The target is a bacterial GP-PDE domain-containing protein with the sequence: MLCIGHRGAMGHEPENTLLSVAKALELGVDWIEIDVYAVEGELVVIHDDELDRTTNGTGLVMEQSLAYLRSLDAGKGERIPLLREVFELVDRRVGINVELKGPETAVSTLNFLQPYLAAGWDLRQILLSSFRHDELAIARQHHTEVPLGVLLWDNMEVGIPTAQRLQAASVNPWYEGLTELFVREAHAHGLLVLPYTVNEPDDIARLRGWGVDGVFTNYPERVRDAHRQ

The starting design is an 84-residue minibinder with the sequence: MTEEERKKREIIIRFLRRFERLLDYFLKRFEKDPNSEELIKEFKRFVRRFDRLREKLSELLNSGSLEALKKFFEDSTEAFIQFL

Computed backbone of the complex, before any changes:
């Protein structure tokens, strides 16, 4: 079962920061997950569409200048990262799941990836996921092979059909809505199942027993240690 | 009831289920850590967003088309997933 560090290791360090990503690497994740918005030709790494919860700034991320965003403290003196800084820090050591949060993130992310793929990143180390299934459709229209993850929350019934239509690699459901039957059905269609966000040891053990392919977690050490216990 | 009326009711029911699901999610987290400053801040943000969604839904229930209600539901997805 793959261990996917949610916004890095957000249980230990400020979410979606280079410090959080470095911590996840230290804890031995198989993948890092982070969230992006497109701002002034860059991809900024932040989850909320507002600045208030995780930074010393206020207001909507996409209404700010890039310079202002980069001036903010995102926790412990960390800046809001650029996606390039995450890729450089990871340096092909693990996979990266990039969650497409805003409009026009699919094309921006694919354009961003071209030089990294040319420089030795493997497509199998990349997953583009989104709740915005229309952004995933745009990504597929622009790239026939990029791995896609279909995020699901309250719409489990559309998950497998949507993933088949997009030739996606995975379905990424909210773990509380997931059933063992859904896992078996997804696997019968050749789809990986990657539930989010699984933090409690009992939930980790249950989902492992159902045969999920990986979990998004705030606490990577619990996924590795739960298998040994 | 017309097909359009049936589709509007379905959108309203699904919106209400989204709210119920997030409220339950907050309840469970408050039960684990009732004094979390981050959780309280997050819940205040949720209340603000819900109030804005409620106001817009009220307007659409009075005079909105099926297409306007569909767009509202699609746009509201973004507001809810911010907490996931």
């Amino acid at each position: 079962m793959l261990c996917i560090g949610h916004r890095g290791a957000m249980g230990h360090e400020p979410e979606n920061t280079l410090l959080s990503v470095a911590k996840a690497l230290e804890l031995g994740v198989d993948w890092i997950e982070i969230d992006v918005y497109a701002v002034e030709g860059e991809l900024v790494v932040i989850h909320d569409d507002e600045l208030d919860r995780t930074t010393n700034g206020t207001g909507l991320v996409m209404e700010q200048s890039l310079a202002y965003l980069r001036s903010l403290d995102a926790g412990k003196g960390e800046r809001i990262p650029l996606l390039r800084e995450v890729f450089e820090l990871v340096d092909r050591r693990v996979g990266i799941n990039v969650e497409l949060k805003g409009p026009e993130t699919a094309v921006s992310t694919l354009n961003f990836l071209q030089p990294y793929l040319a420089a030795g990143w493997d497509l199998r180390q990349i997953l583009l996921s989104s709740f915005r299934h229309d952004e995933l459709a745009i990504a597929r229209q622009h790239h026939t092979e990029v791995p896609l993850g279909v995020l699901l929350w309250d719409n489990m019934e559309v998950g497998i059909p949507t993933a088949q239509r997009l030739q996606a690699a995975s379905v990424n459901p909210w773990y509380e809505g997931l059933t063992e039957l859904f896992v078996r059905e997804a696997h019968a269609h050749g789809l990986l199942v990657l539930p989010y966000t699984v933090n409690e040891p009992d939930d980790i053990a249950r989902l492992r027993g159902w045969g999920v392919d990986g979990v998004f977690t705030n606490y990577p050490e619990r996924v590795r240690d739960a298998h040994r216990q | 009831m017309t097909e359009e009326e049936r589709k509007k009711r379905e959108i309203i029911i699904r919106f209400l289920r989204r709210f119920e699901r997030l409220l339950d999610y907050f309840l469970k987290r408050f039960e684990k850590d009732p004094n979390s400053e981050e959780l309280i801040k997050e819940f205040k943000r949720f209340v603000r967003r819900f109030d804005r969604l409620r106001e817009k839904l009220s307007e659409l229930l009075n005079s909105g088309s099926l297409e306007a209600l569909k767009k509202f539901f699609e746009d509201s997805t973004e507001a809810f997933i911010q907490f996931l």

The target site consists mostly of loops. It includes aromatic residues (F131, W153, W174) with D154 alongside, an acidic stretch (D48, D49, E50), and the basic residues R53 and R132. All structures and binding effects described here are computed estimates that only experiments could confirm. Each candidate is compared with its parent sequence, the best design up to that point.

Candidate 1 carries R18->I, Q82->Y and L84->R. In the parent sequence, binder R18 contacts target W153 and D154, Q82 hydrogen-bonds to target Y37 and D49, and L84 rests against target F131 and W153. For this binder, predicted association is strongly disfavored relative to the parent sequence. No reliable pose emerges, so the loss cannot be traced to particular contacts.

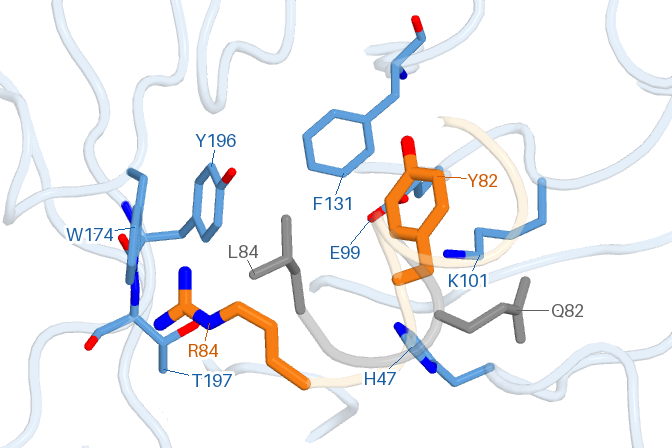
L84->R and Q82->Y, overlaid on the parent pose near target H47, F131 and W174, with old side chains gray, new ones orange and target residues blue. In every panel, a dashed line is a polar contact in that particular model; the text counts only contacts that most of the models share.

Candidate 2 combines R18->M and R21->I. Both binder arginines touch target W153 and D154, and R21 also reaches target W174. Predicted binding trails that of the parent sequence. The new side chains keep this packing, but the salt bridge to target D154 and the hydrogen bond to the target W153 backbone disappear. The effects of the two mutations cannot be separated here.

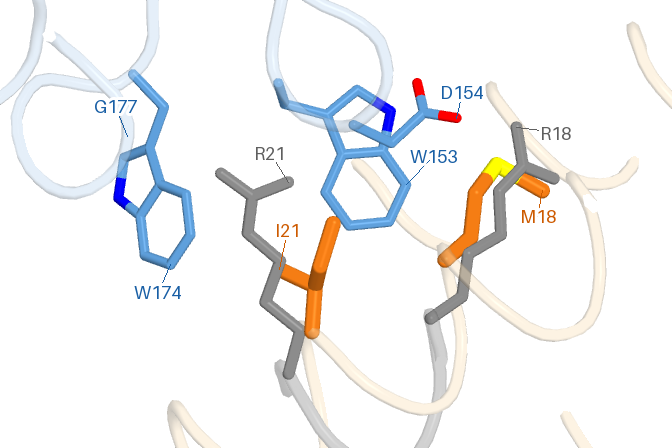
R21->I and R18->M with target W153, D154 and W174.

Candidate 3 introduces K41->T at a binder lysine that only grazes target D52 and R53. The computed effect on binding is neutral. Threonine settles against both residues, while binder L22 loses contact with target W153, so small changes may cancel.

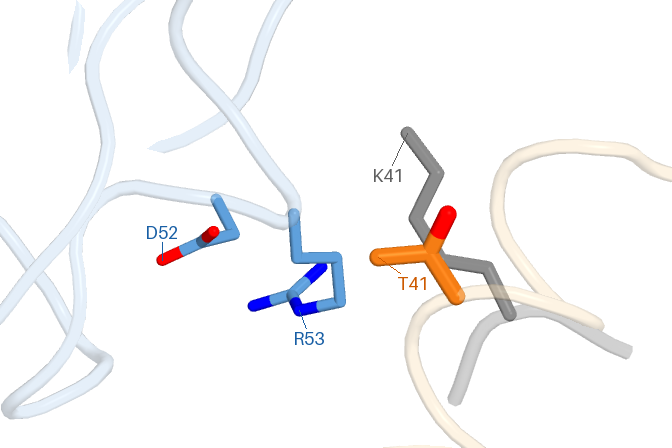
K41->T beside target D52 and R53.

Candidate 4 carries F80->Y and L84->E. Binder F80 and L84 both lie against target W153, and L84 also contacts target F131 and R7. With these mutations in place, predicted binding is weaker than for the parent sequence. Y80 stays on target W153, but E84 gives up the leucine's contacts and merely brushes target W174. A carboxylate probably suits this aromatic surface poorly, although the tyrosine may also contribute.

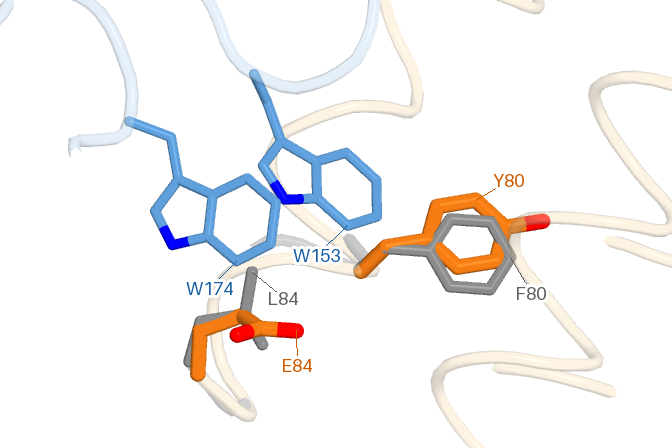
L84->E and F80->Y near target W153 and W174, with the old binder overlaid on the new pose.

Candidate 5 applies R48->Y to a binder arginine that forms a salt bridge with target E50. Modelled association is on par with the parent sequence. The tyrosine makes no lasting target contact. The lost bridge seems dispensable, perhaps because binder R45 and R49 also pair with target E50.

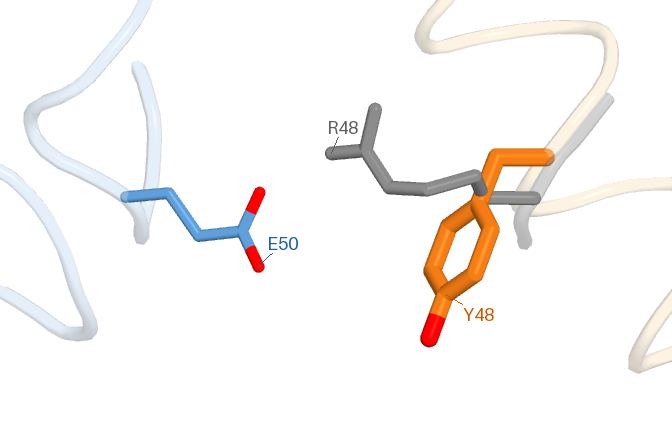
R48->Y beside target E50.

Candidate 6 combines T77->R and Q82->N. Binder T77 has no stable target partner, whereas Q82 contacts target Y37, D48 and D49. Predicted binding surpasses that of the parent sequence, until now the starting design, and both mutations are carried forward. R77 forms a salt bridge with target D154 and a hydrogen bond to the target F131 backbone. The shorter N82 preserves the hydrogen bonds to target Y37 and the D49 backbone. The arginine's added contacts are a plausible cause, though neither mutation is tested alone.

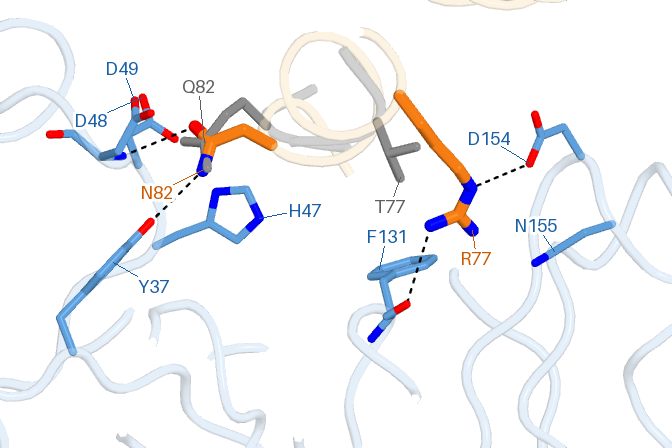
Q82->N and T77->R with target Y37, D49, F131 and D154.

Candidate 7 carries R21->I and K28->R. Binder R21 contacts target W153, D154 and W174, and K28 pairs with target E176. The computed effect is neutral, and neither mutation is kept. I21 lies against both tryptophans and R28 maintains the salt bridge, suggesting that position 21 may not need a charge.

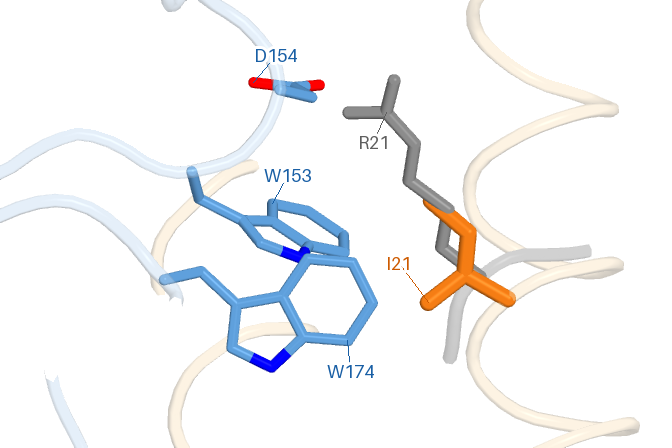
R21->I among target W153, D154 and W174.

Candidate 8 pairs R21->I with R45->K. Binder R21 sits at the target tryptophans, while R45 forms salt bridges with target D48 and D49. With these mutations in place, modelled binding is weaker than for the parent sequence. I21 touches only target W153, K45 pairs with target D52 instead, and binder N82 loses its hydrogen bond to target Y37. Lysine may be less able than arginine's broad guanidinium group to span neighboring carboxylates, though its effect is not isolated.

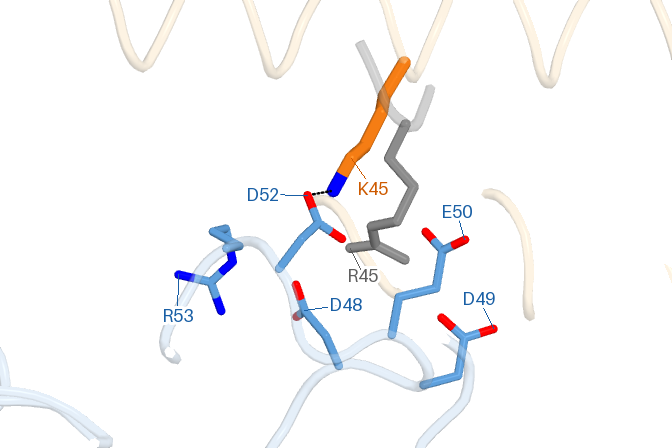
R45->K near target D48, D49, E50 and D52.

Candidate 9 carries E38->K, E78->V and F80->Y. Binder E38 and E78 pair with target R53 and R132, respectively, and F80 touches target W153. Predicted association is disfavored relative to the parent sequence. K38 finds no regular partner, V78 only rests against target R132, and Y80 remains on target W153. Losing the salt bridges plausibly matters, but any of the mutations could contribute.

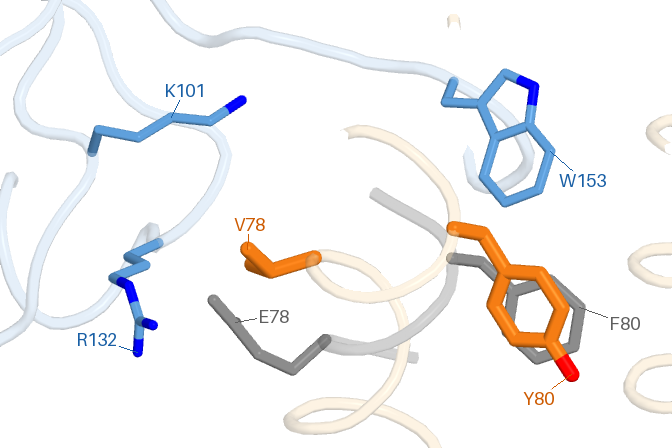
E78->V and F80->Y with target K101, R132 and W153.

Candidate 10 introduces F80->H, where the binder phenylalanine meets target W153. Computed binding trails that of the parent sequence. Histidine still touches the tryptophan, so the contacts alone do not explain the result. Its smaller, more polar ring may be a poorer hydrophobic partner.

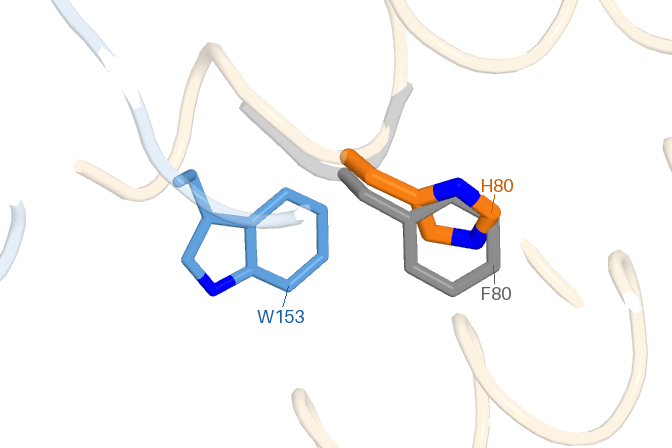
F80->H beside target W153.

Candidate 11 combines E42->D, I81->L and L84->P. Binder E42 lies against target R53, I81 against target F131, and L84 against target F131 and W153. The predicted effect is strongly unfavorable for binding. D42 gains a salt bridge to target R53 and L81 touches both aromatic residues, but P84 makes only a backbone hydrogen bond to target R7. Binder K32 and E38 also lose their salt bridges. As in candidate 4, losing the terminal leucine's packing is a likely contributor.

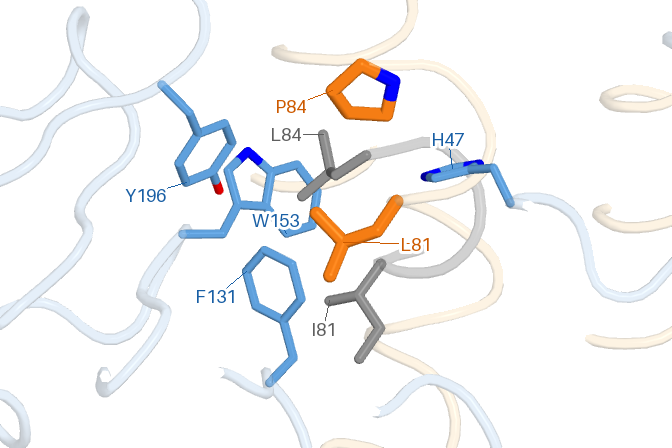
L84->P and I81->L near target H47, F131, W153 and Y196.

Candidate 12 applies E78->I to the binder glutamate paired with target R132. With this mutation in place, predicted binding is weaker than for the parent sequence. Isoleucine touches the arginine but cannot complement its charge, which suggests that the salt bridge is what makes this position useful.

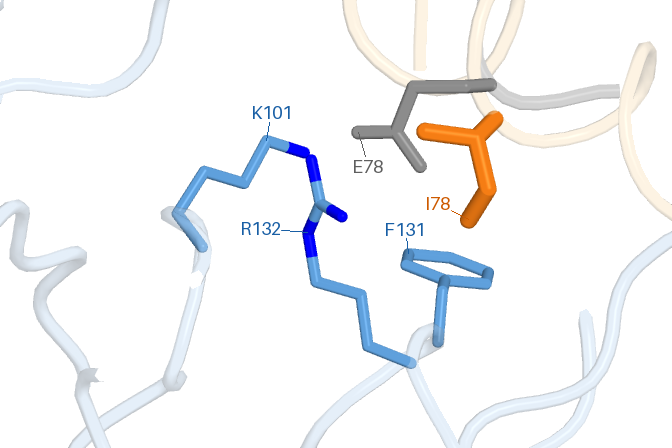
E78->I with target K101, F131 and R132.

Candidate 13 introduces N82->H at the binder amide that hydrogen-bonds to target Y37 and the D49 backbone. For this binder, modelled association is disfavored relative to the parent sequence. Histidine stays against target D49 but forms neither bond, probably because its ring cannot reproduce the amide's geometry.

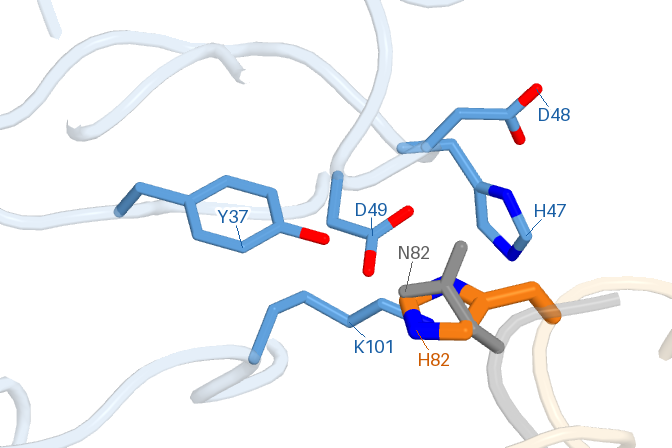
N82->H near target Y37, D48 and D49.

Candidate 14 carries R18->M, E38->D and A79->Q. Binder R18 pairs with target D154, E38 pairs with target R53, and A79 has no persistent target contact. Predicted binding surpasses that of the parent sequence, and all three mutations are carried forward. M18 lies against target W153 and D154, D38 adds packing to its salt bridge with target R53, and Q79 remains unengaged. Binder R77, absent from candidate 2, also pairs with target D154 and may make the charge of R18 expendable. No single mutation can be credited.

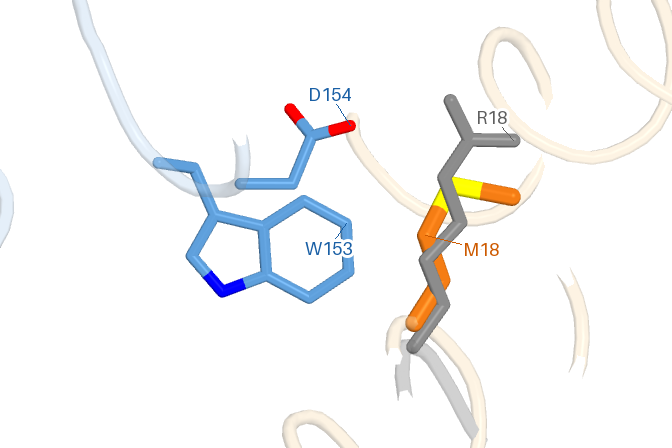
R18->M beside target W153 and D154.

Candidate 15 applies D75->E to a binder residue without a stable target partner. The computed effect is neutral, and the mutation is not kept. Glutamate likewise finds no partner, consistent with a position outside the interface.

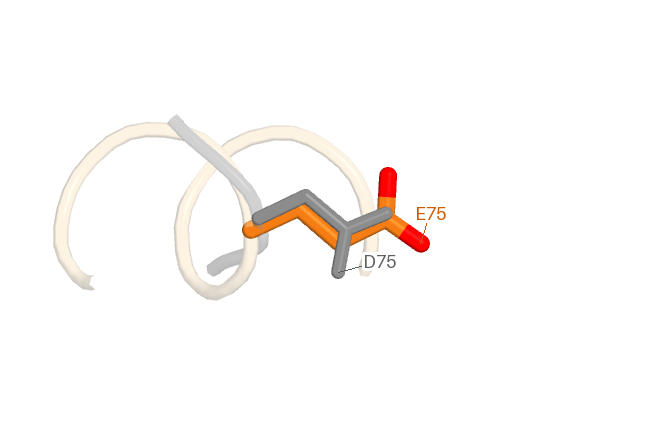
D75->E, with no target residue close enough to be drawn.

Candidate 16 combines K41->E, E42->W and E78->Q. Binder K41 and E42 rest against target R53, and E78 pairs with target R132. With these mutations in place, predicted binding is much weaker than for the parent sequence. E41 and W42 disengage, binder D38 loses its packing against target R53, and Q78 touches target R132 without a salt bridge. Disruption at both target arginines probably outweighs new contacts from binder Y25 and R29.

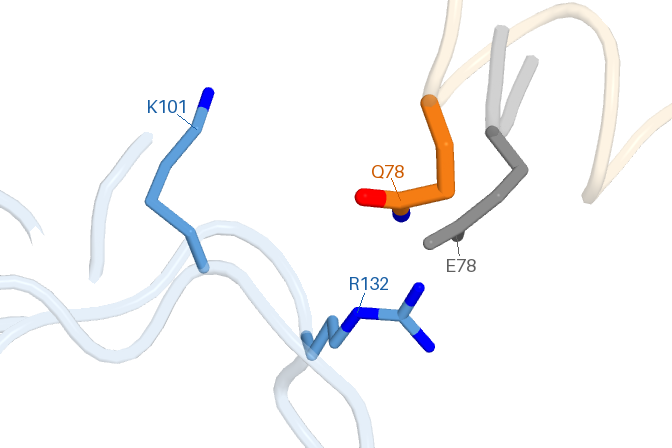
E78->Q near target K101 and R132.

Candidate 17 carries D24->N and R45->A. Binder D24 sits near the like-charged target E176, while R45 engages target D48, D49 and E50. Computed association is disfavored relative to the parent sequence. Neither new residue holds a target contact. Any relief of repulsion at position 24 appears too small to offset losing the arginine's salt bridges.

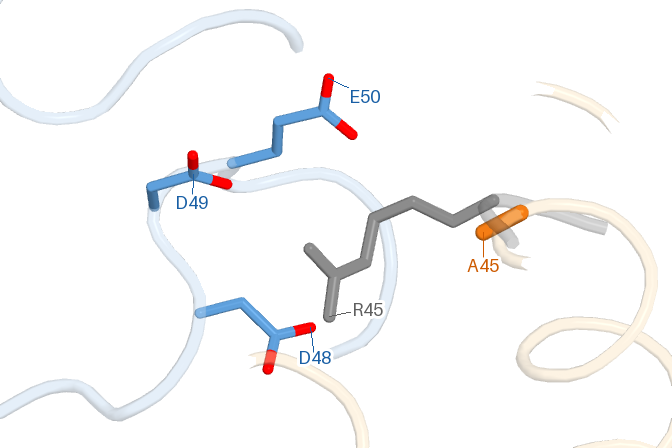
R45->A with target D48, D49 and E50.

Candidate 18 introduces R21->M. Binder R21 lies against target W153 and W174 and hydrogen-bonds to the W153 backbone. Predicted binding surpasses that of the parent sequence, and the mutation is kept. Methionine gives up the hydrogen bond but contacts target W153, D154 and W174. Its flexible, unbranched, nonpolar chain may fit the tryptophans better than arginine or isoleucine, although isoleucine appears only alongside other mutations.

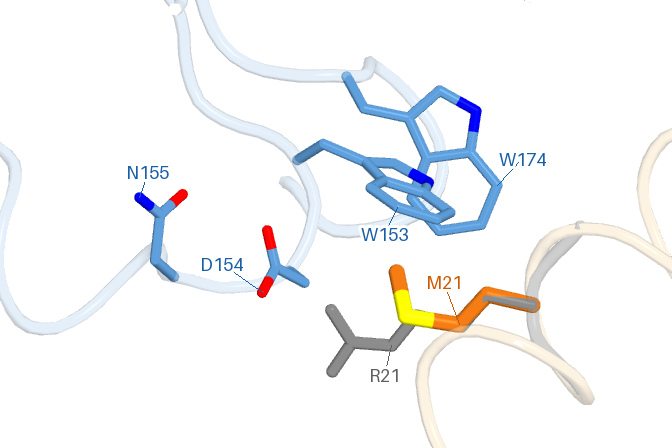
R21->M among target W153, D154, N155 and W174.

Candidate 18 is the best design overall, with predicted binding far stronger than that of the starting design. It carries R18->M, R21->M, E38->D, T77->R, A79->Q and Q82->N, and its interface is modelled with confidence. Its sequence is: MTEEERKKREIIIRFLRMFEMLLDYFLKRFEKDPNSEDLIKEFKRFVRRFDRLREKLSELLNSGSLEALKKFFEDSREQFINFL

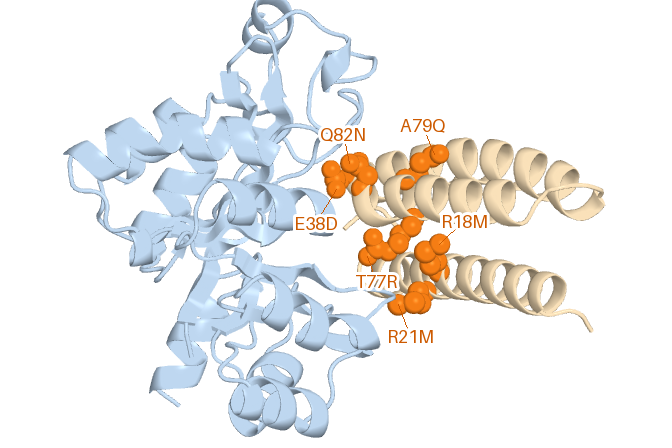
The whole final complex, with the target pale blue, the binder pale orange and side chains that differ from the start as orange spheres.

The predictions favor a binder that covers the target's aromatic residues F131, W153 and W174 with nonpolar side chains, here M18, M21, L22, F80, I81 and L84. Single mutations support methionine over arginine at binder position 21 and phenylalanine over histidine at 80. Around this patch they favor complementary polar groups: arginine at 45 for target D48 and D49, glutamate at 78 for target R132, and an amide at 82 for target Y37 and the D49 backbone. Arginine at 77 for target D154 and aspartate at 38 for target R53 are supported only in combination with other mutations. Binder positions 41, 48 and 75 tolerate threonine, tyrosine and glutamate, respectively, without predicted gain. The predictions argue against histidine at 80 or 82 and against removing the charge at 78. On the less direct evidence of combined mutations, they also disfavor replacing binder R45, placing a charged residue or proline at 84, and stripping the contacts around target R53.